Q: The target is a MarR-family DNA-binding transcriptional regulator from Sphingomonadales, possibly just one domain of it, and the binder is a 90-residue minibinder.

Target sequence: MGFLVHDVSRMRRTLFDQAVKNLGITRAQWWALANLSREGEGITQSQLAQALDVGKVTIGGLLDRLETAAYIVRKADRTDRRLKRVFITERGYGIMDEMAAIGRQLNSVVMKGISIDQIHLAEEVLHQMRQNLRMELRGPSSEVGALDDGLEDHLDISEGAEL

Starting binder: SSPEEKLEALYAIHFALVILQQKFVKQAWKDLDKQLKEAKEENGGENADKDFDKAEADHEKYMDKSDKIFDKLYDELYEEMEEVEEELEQ

The two are predicted to dock like this:
């Protein structure tokens, strides 16, 4: 089970990356945009850098490219005008929708020949597996808790890579 | 060694490859940040756009190469697992 989950996810990512190359956005740029969406609009550049564990110069450059492409805008904070908060534009949501459409097309390929009932059952099983792991990761003395930072960070598909 | 022992070893190798790949991804981001910092120190930021474009291209090339290497290793590992699983069915 665990190996198959990783292998399916890996192969989906490889196909997704191939399809996304035609959108005119680099892997680093779309990674930044996807994580901005996950962290929530209106966070500062520093907060995004901390959340992603990436240097401020790197995040600054990626945000500059995204802003030049009109995928984001930076606005002064309402209470501290020195802070710039990052927001996704209509055009930014547009390219995210294109990436989501690629993901849906890819999911159709992956699910070919699998009935809707089989898909729902598999989702129920995977959801339960995810819940079991979340419970174990919250355990204060669990060995799984000691591994969670490396494994969950890397397996977090919400980094936008695969959807 | 028995087919069961072989399969257990292959699962351990798979887990090690996952961890190793995570380290390669982390290193790629560290290298990108280091490259940008060094370029800024060298020229005071005068070529910031060009330096960023180069660093970003280098990052993408590194990630593409890393992904191809690991995908090949996973494919080979899966094939070996299938062979061992066939032995267990006999």
């Amino acid at each position: 089970m665990g190996f198959l989950v990783h292998d399916v996810s890996r192969m989906r990512r490889t196909l997704f990356d191939q399809a996304v190359k035609n959108l005119g956005i680099t892997r680093a740029q779309w990674w930044a945009l996807a994580n901005l969406s996950r962290e929530g609009e209106g966070i500062t550049q520093s907060q995004l850098a901390q959340a992603l564990d990436v240097g401020k110069v790197t995040i600054g450059g990626l945000l500059d490219r995204l802003e030049t492409a009109a995928y984001i805008v930076r606005k002064a904070d309402r209470t501290d005008r020195r802070l710039k908060r990052v927001f996704i534009t209509e055009r930014g949501y547009g390219i995210m929708d294109e990436m989501a459409a690629i993901g849906r097309q890819l999911n159709s390929v992956v699910m070919k020949g699998i009935s809707i009932d089989q898909i729902h059952l598999a989702e129920e099983v995977l959801h339960q597996m995810r819940q079991n792991l979340r419970m174990e990761l919250r355990g204060p003395s669990s060995e799984v808790g000691a591994l969670d930072d490396g494994l969950e960070d890397h397996l977090d598909i919400s980094e936008g890579a695969e959807l | 060694s028995s087919p069961e022992e072989k399969l257990e070893a292959l699962y351990a190798i798979h887990f090690a490859l996952v961890i190793l790949q995570q380290k390669f991804v982390k290193q790629a981001w560290k290298d990108l940040d280091k490259q940008l910092k060094e370029a800024k120190e060298e020229n005071g930021g005068e070529n910031a756009d060009k330096d960023f474009d180069k660093a970003e291209a280098d990052h993408e090339k590194y990630m593409d190469k890393s992904d191809k290497i690991f995908d090949k290793l996973y494919d080979e590992l899966y094939e070996e697992m299938e062979e061992v699983e066939e032995e267990l069915e006999q």

Where do they meet?

A: Two binder helices lie across a mostly helical site. It includes the target's Phe3 and His6, a charged stretch around Arg10 and Arg27, and a largely nonpolar patch around Trp31, Thr58 and Leu62, bordered by Arg65. Every structure, gain, loss and tie here is a computed estimate, not a measurement. Each round edits the parent, meaning the best binder so far.

Q: Is threonine in place of Trp29, with glycine in place of Ala48, harmful or helpful?

A: Very harmful, the prediction says. No reliable pose emerges. The binder's Trp29 rests against the target's Ala28, Trp31, Val54, Thr58 and Leu62, a surface threonine is probably too small to cover. Ala48 has no steady contact, though glycine could loosen its helix.

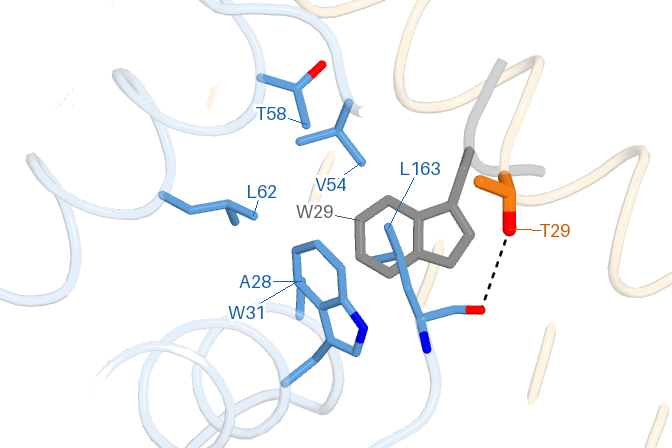
Threonine (orange) in place of Trp29 (gray), with target residues including Trp31, Val54 and Leu62 in blue. Throughout, dashed lines are the polar contacts of just the one model drawn; a bond that most other predictions lack is treated as absent in the text.

Q: How does leucine in place of Phe52, with phenylalanine in place of Tyr78, fare against the parent?

A: It is predicted to fare worse. Leucine keeps the target's Arg65 but loses Gly61 and Leu62, and the pose shifts. Phe78 still meets the target's Phe3 and adds Leu4, so the smaller side chain at 52 is the likelier cause.

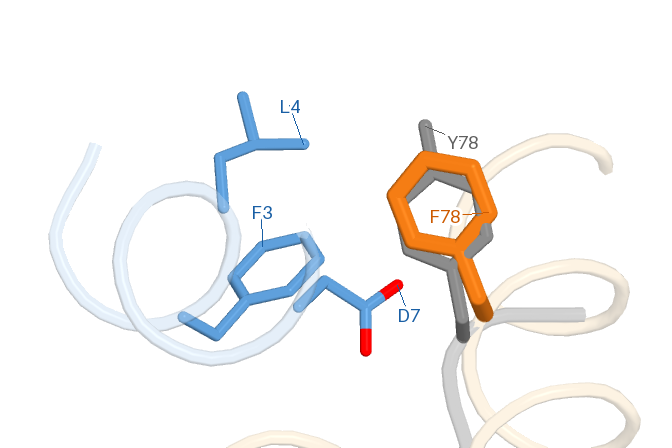
Phenylalanine in place of Tyr78, beside the target's Phe3, Leu4 and Asp7.

Q: Is arginine in place of His14, with lysine in place of Asp49, an improvement or a regression?

A: A large predicted regression, with no dependable pose. His14 sits against the target's Phe3 and hydrogen-bonds to its His6, a fit arginine may not reproduce. Asp49 forms a salt bridge with the target's Arg65, which lysine would be expected to repel.

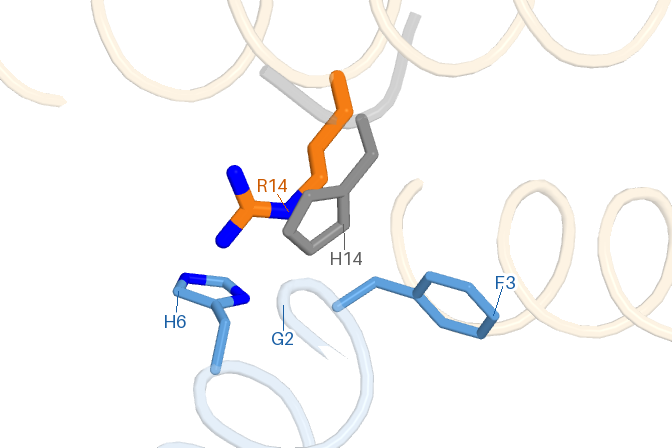
Arginine in place of His14, near the target's Gly2, Phe3 and His6.

Q: Does phenylalanine in place of Gln22, with threonine in place of Glu60, hurt or help?

A: It helps in the model, and this variant becomes the parent. Gln22 only grazes the target's His154, whereas the ring lies against Leu151, His154 and Leu155, plausibly burying more nonpolar surface. Position 60 goes from brushing the target's Thr26 and Arg27 to no steady contact. Neither edit is tested alone.

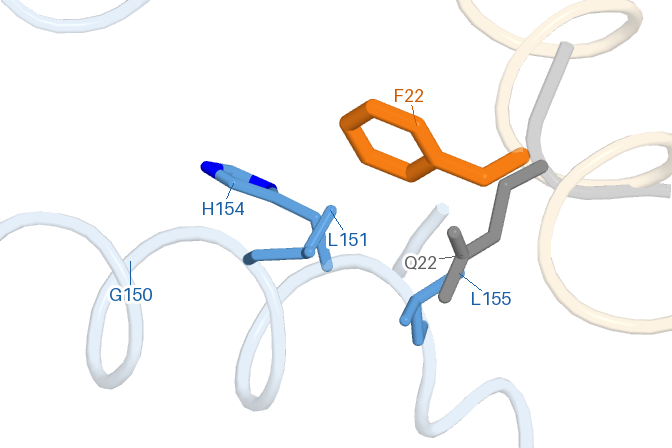
Phenylalanine in place of Gln22, with the target's Leu151, His154 and Leu155.

Q: How does glutamate in place of Val25, with isoleucine in place of Trp29, compare?

A: It fares worse, by prediction. Val25 hardly touches the target, and Glu25 gains a salt bridge to its Arg13. But Ile29 retains only the target's Trp31 from tryptophan's broad footprint, and that loss seems to outweigh the new charge pair.

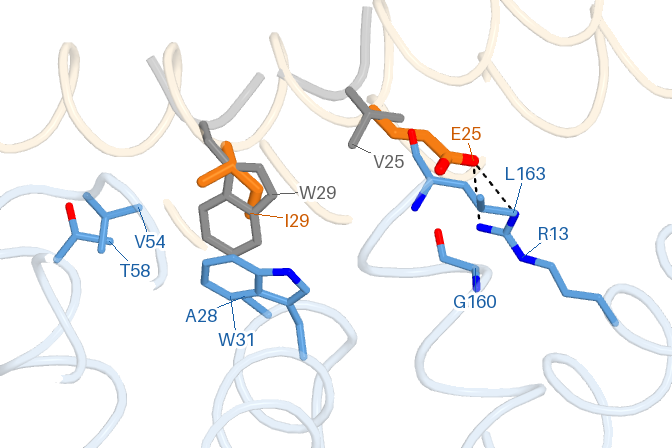
Isoleucine in place of Trp29 and glutamate in place of Val25, near the target's Arg13, Trp31 and Thr58.

Q: Is leucine in place of Phe22, with tyrosine in place of Phe52, a step forward or back?

A: A long step back, as modelled. Leu22 keeps just the target's Leu151. Tyr52 keeps Arg65 but leaves the target's Thr58, Gly61 and Leu62, perhaps because its hydroxyl fits poorly there. Both ends of the interface lose packing.

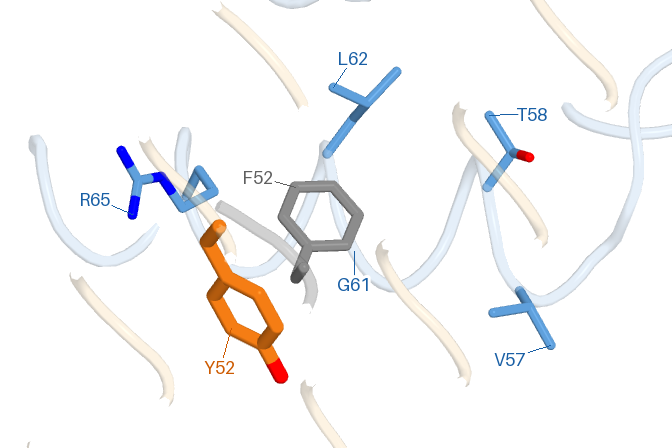
Tyrosine in place of Phe52, beside the target's Thr58, Gly61, Leu62 and Arg65.

Q: Is glutamine in place of Tyr74, with tyrosine in place of Asp75, harmful or helpful?

A: Harmful, according to the prediction. Position 74 trades the target's Arg10 for Phe3 while keeping His6. Tyr75 removes a like-charge pairing with the target's Asp7, but also the salt bridge to Arg10. Releasing that arginine from both positions probably costs more than the relief is worth.

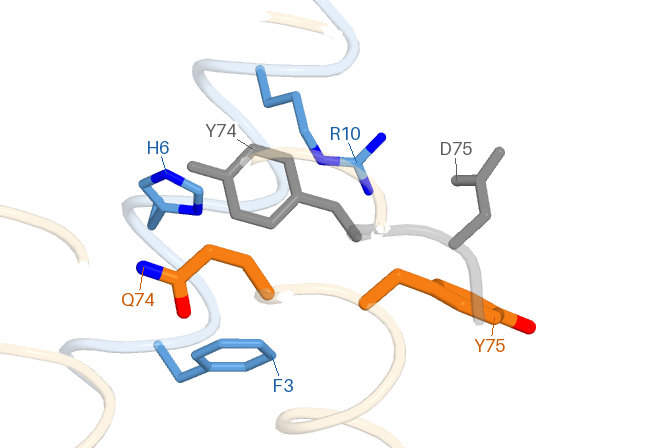
Glutamine in place of Tyr74 and tyrosine in place of Asp75, with the target's Phe3, His6 and Arg10.

Q: How does arginine in place of Phe52, with glutamine in place of Asp71, fare?

A: Far worse in the model, which finds no convincing pose. Arginine would put a positive charge beside the target's Arg65, where the ring used to pack. Neutral glutamine cannot replace Asp71's salt bridges to the target's Arg10 and Arg13.

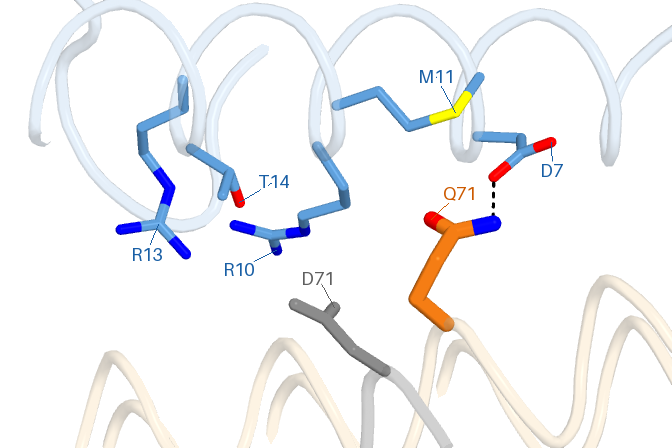
Glutamine in place of Asp71, near the target's Arg10, Arg13 and Thr14.

Q: Is phenylalanine in place of Gln21, with serine in place of Asp67, an improvement or a regression?

A: A predicted regression. Position 21 has no steady target contact either way. Ser67 gives up salt bridges to the target's Arg13 and Arg27, which suggests the acid is useful despite the target's nearby Asp17.

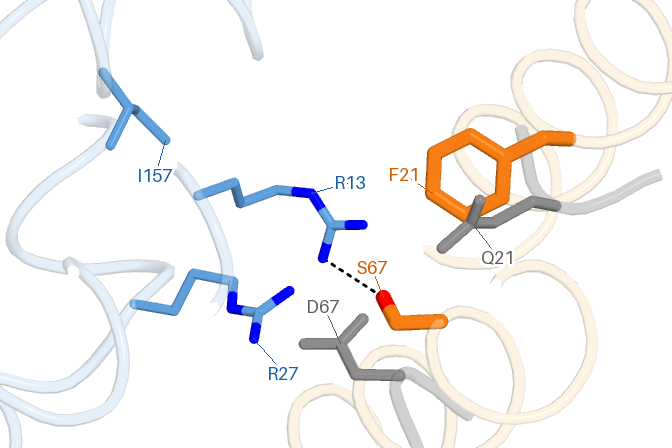
Serine in place of Asp67 and phenylalanine in place of Gln21, with the target's Arg13, Arg27 and Ile157.

Q: Does phenylalanine in place of Leu36, with asparagine in place of Asp49, hurt or help?

A: It is predicted to hurt badly. Position 36 moves from the target's Val57 and Thr58 to Thr58, Gly61 and Leu62. The binder's Phe52 loses Thr58 and Leu62, so the rings may compete for space. Asn49 also drops the salt bridge and backbone hydrogen bond to the target's Arg65.

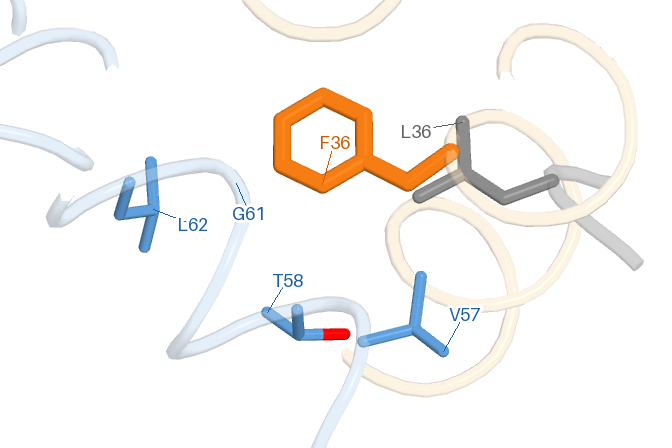
Phenylalanine in place of Leu36, beside the target's Val57, Thr58, Gly61 and Leu62.

Q: How does phenylalanine in place of Lys26, with tryptophan in place of Tyr78, compare?

A: About equally in the model, so the parent stays. Lys26's salt bridge to the target's Asp53 disappears, but the binder's Lys30 takes it over, which may cushion the loss. Trp78 keeps the target's Phe3 and adds Leu4, with no net benefit for the pair.

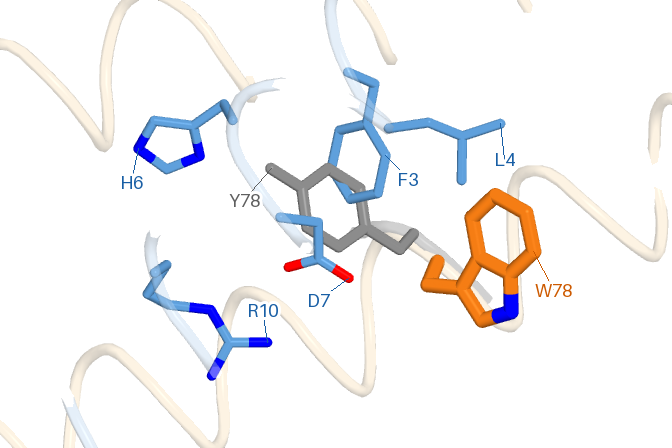
Tryptophan in place of Tyr78, near the target's Phe3, Leu4 and His6.

Q: Is methionine in place of Tyr11, with isoleucine in place of Val18, an improvement or a regression?

A: Neither; it is predicted to perform on par, and is not kept. Met11 leaves the target's Phe3, and position 18 swaps its His6 and Leu155 for Leu133 as the pose shifts. The binder's His14 loses His6, while its Ile19 finds the target's Leu137. Gains and losses may cancel.

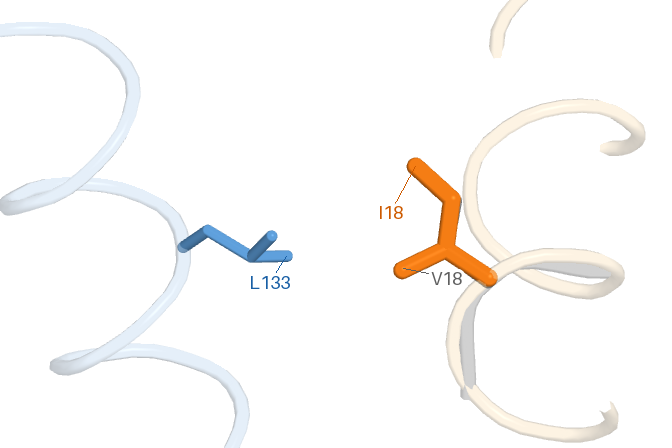
Isoleucine in place of Val18, beside the target's Leu133, with the old binder laid onto the new pose.

Q: Is arginine in place of Tyr11, with glycine in place of Tyr78, harmful or helpful?

A: Helpful, the model indicates, and both edits pass into the new parent. Each tyrosine rests on the target's Phe3; Arg11 has no steady contact and Gly78 only skims it. The binder's Leu77 now meets Phe3 instead, but the contacts don't really explain the gain.

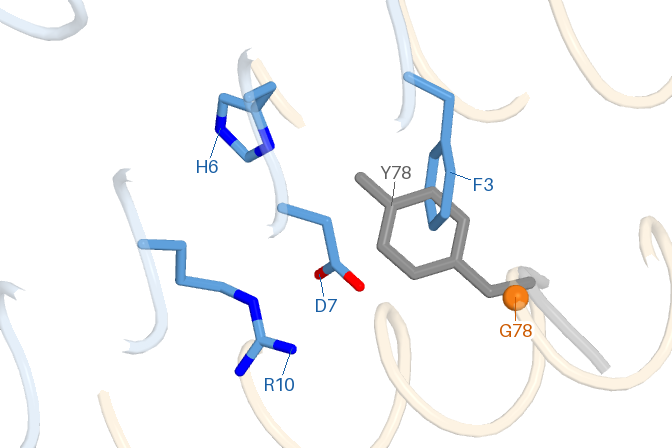
Glycine in place of Tyr78, near the target's Phe3, His6 and Asp7.

Q: How does asparagine in place of Asp33, with alanine in place of Leu36, fare?

A: About equally, by prediction, leaving the parent unchanged. Asn33 preserves the hydrogen bonds to the target's Thr58 and Gly55 backbone, so charge seems unnecessary there. Ala36 loses the target's Thr58 but keeps Val57, which the binder's Lys40 now also touches.

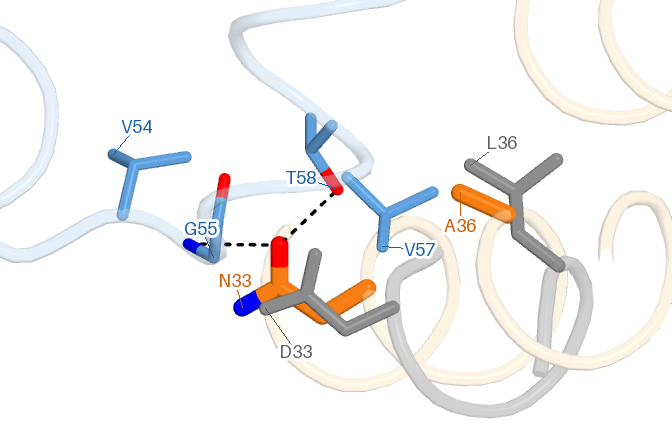
Asparagine in place of Asp33 and alanine in place of Leu36, with the target's Gly55, Val57 and Thr58.

Q: Is methionine in place of Phe22, with methionine in place of Phe52, a step forward or back?

A: A predicted step back. In this parent Phe22 only brushes the target's His154, while Met22 packs against His154 and Leu155. Met52 retains the target's Gly61, Leu62 and Arg65 but loses Thr58, and the binder's Asp49 loses its salt bridge. A flexible chain may support this patch less well than a ring.

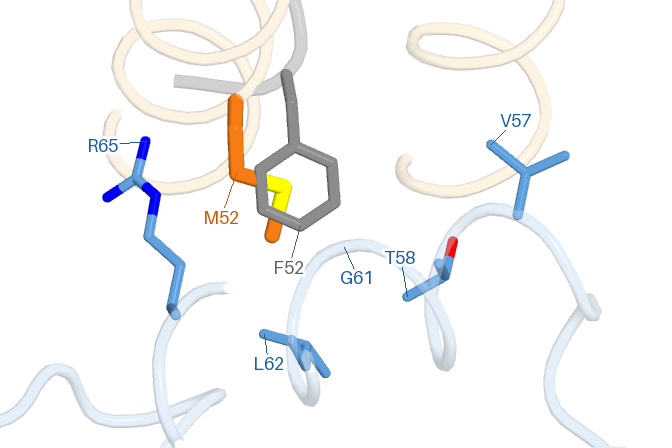
Methionine in place of Phe52, beside the target's Thr58, Gly61, Leu62 and Arg65.

Q: Does methionine in place of Glu56, with proline in place of Leu77, hurt or help?

A: It hurts greatly in the prediction. Met56 exchanges hydrogen bonds to the target's Thr26 and Gln29 for nonpolar contact with Ala28 and Leu62. Pro77 still touches the target's Phe3, but proline tends to disrupt helices. The pose shifts, and the binder's His14 and Val18 leave the target's His6.

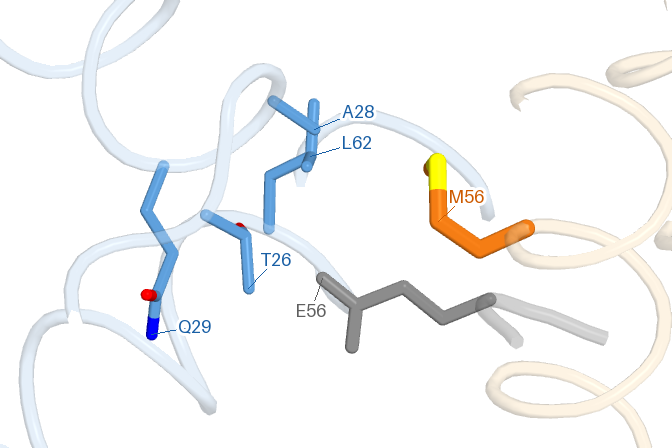
Methionine in place of Glu56, with the target's Thr26, Ala28, Gln29 and Leu62.

Q: How does valine in place of Phe52, with serine in place of Asp71, compare?

A: It is predicted to fare far worse, with no trustworthy pose. Valine is probably too short to span the target's Thr58, Gly61, Leu62 and Arg65. Serine lacks the charge of Asp71, which pairs with the target's Arg10 and hydrogen-bonds to its Thr14.

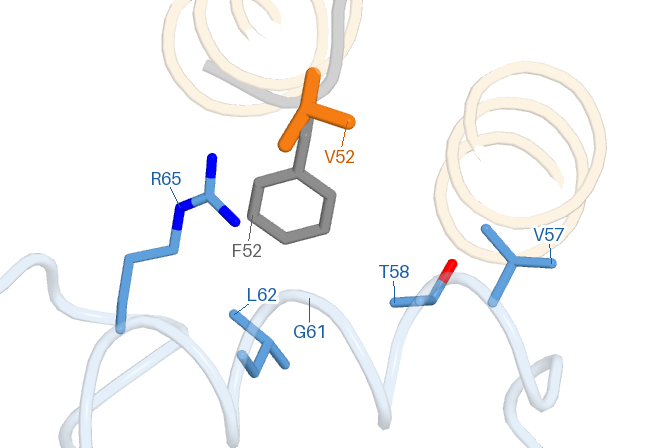
Valine in place of Phe52, near the target's Gly61, Leu62 and Arg65, with the variant laid onto the earlier design's pose.

Q: Is glutamine in place of Phe52, with tyrosine in place of Asp71, an improvement or a regression?

A: A large regression, as computed, and the pose shifts. Gln52 hydrogen-bonds to the target's Gly61 backbone and still touches Arg65, but loses Thr58 and Leu62. Tyr71 lies against the target's Arg10 and Arg13 without a salt bridge. The new contacts seem poor substitutes for nonpolar packing and charge pairing.

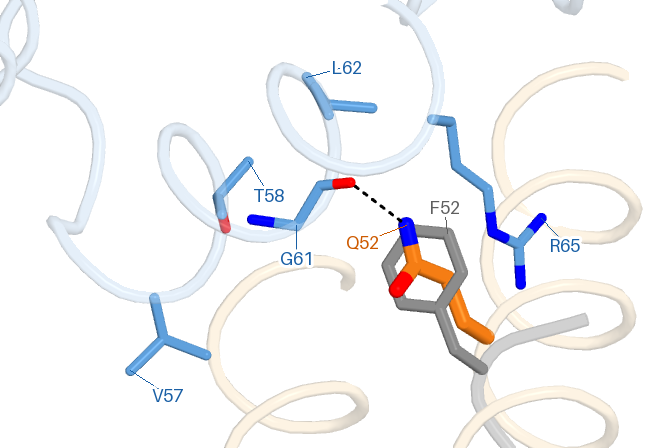
Glutamine in place of Phe52, beside the target's Thr58, Gly61, Leu62 and Arg65.

Q: Which design comes out best overall?

A: The one with arginine in place of Tyr11, phenylalanine in place of Gln22, threonine in place of Glu60 and glycine in place of Tyr78. It is predicted to be far better than the start, with a confidently modelled interface.

Final binder: SSPEEKLEALRAIHFALVILQFKFVKQAWKDLDKQLKEAKEENGGENADKDFDKAEADHTKYMDKSDKIFDKLYDELGEEMEEVEEELEQ

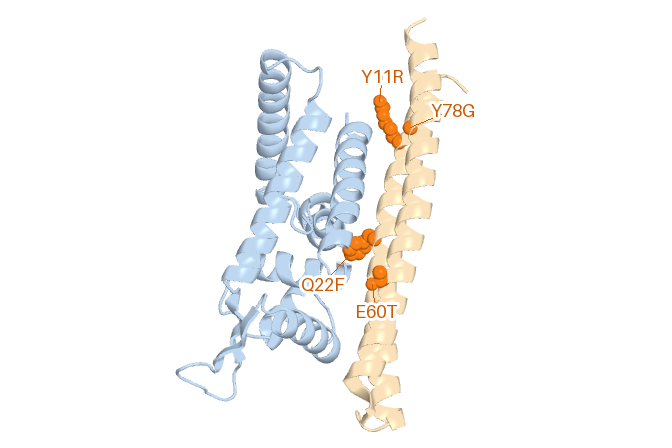
The final complex, target pale blue and binder pale orange, with side chains that differ from the start as orange spheres.

Q: What does this target want from a binder?

A: Edits come in pairs, so single-position lessons are inferences. The predictions favor large nonpolar rings on the patch around the target's Thr58 and Leu62, namely the binder's Trp29 and Phe52. Every variant replacing either does worse.

They also favor acids facing the target's arginines: Asp49 at Arg65, Asp67 at Arg27, and Asp71 and Asp75 at Arg10. The binder's Glu56 supplies hydrogen bonds to the target's Thr26 and Gln29, and position 33 seems to accept aspartate or asparagine. Around the target's Phe3 and His6, the favored binder keeps His14, Tyr74 and Leu77, but needs no ring at 11 or 78. Phe22 arrives with a gain, though its contacts fade in the final model.

The predictions argue against smaller or polar side chains at 29 and 52, a ring at 36 that may crowd Phe52, proline within the helix, and neutral or positive replacements for the acids that meet the target's arginines.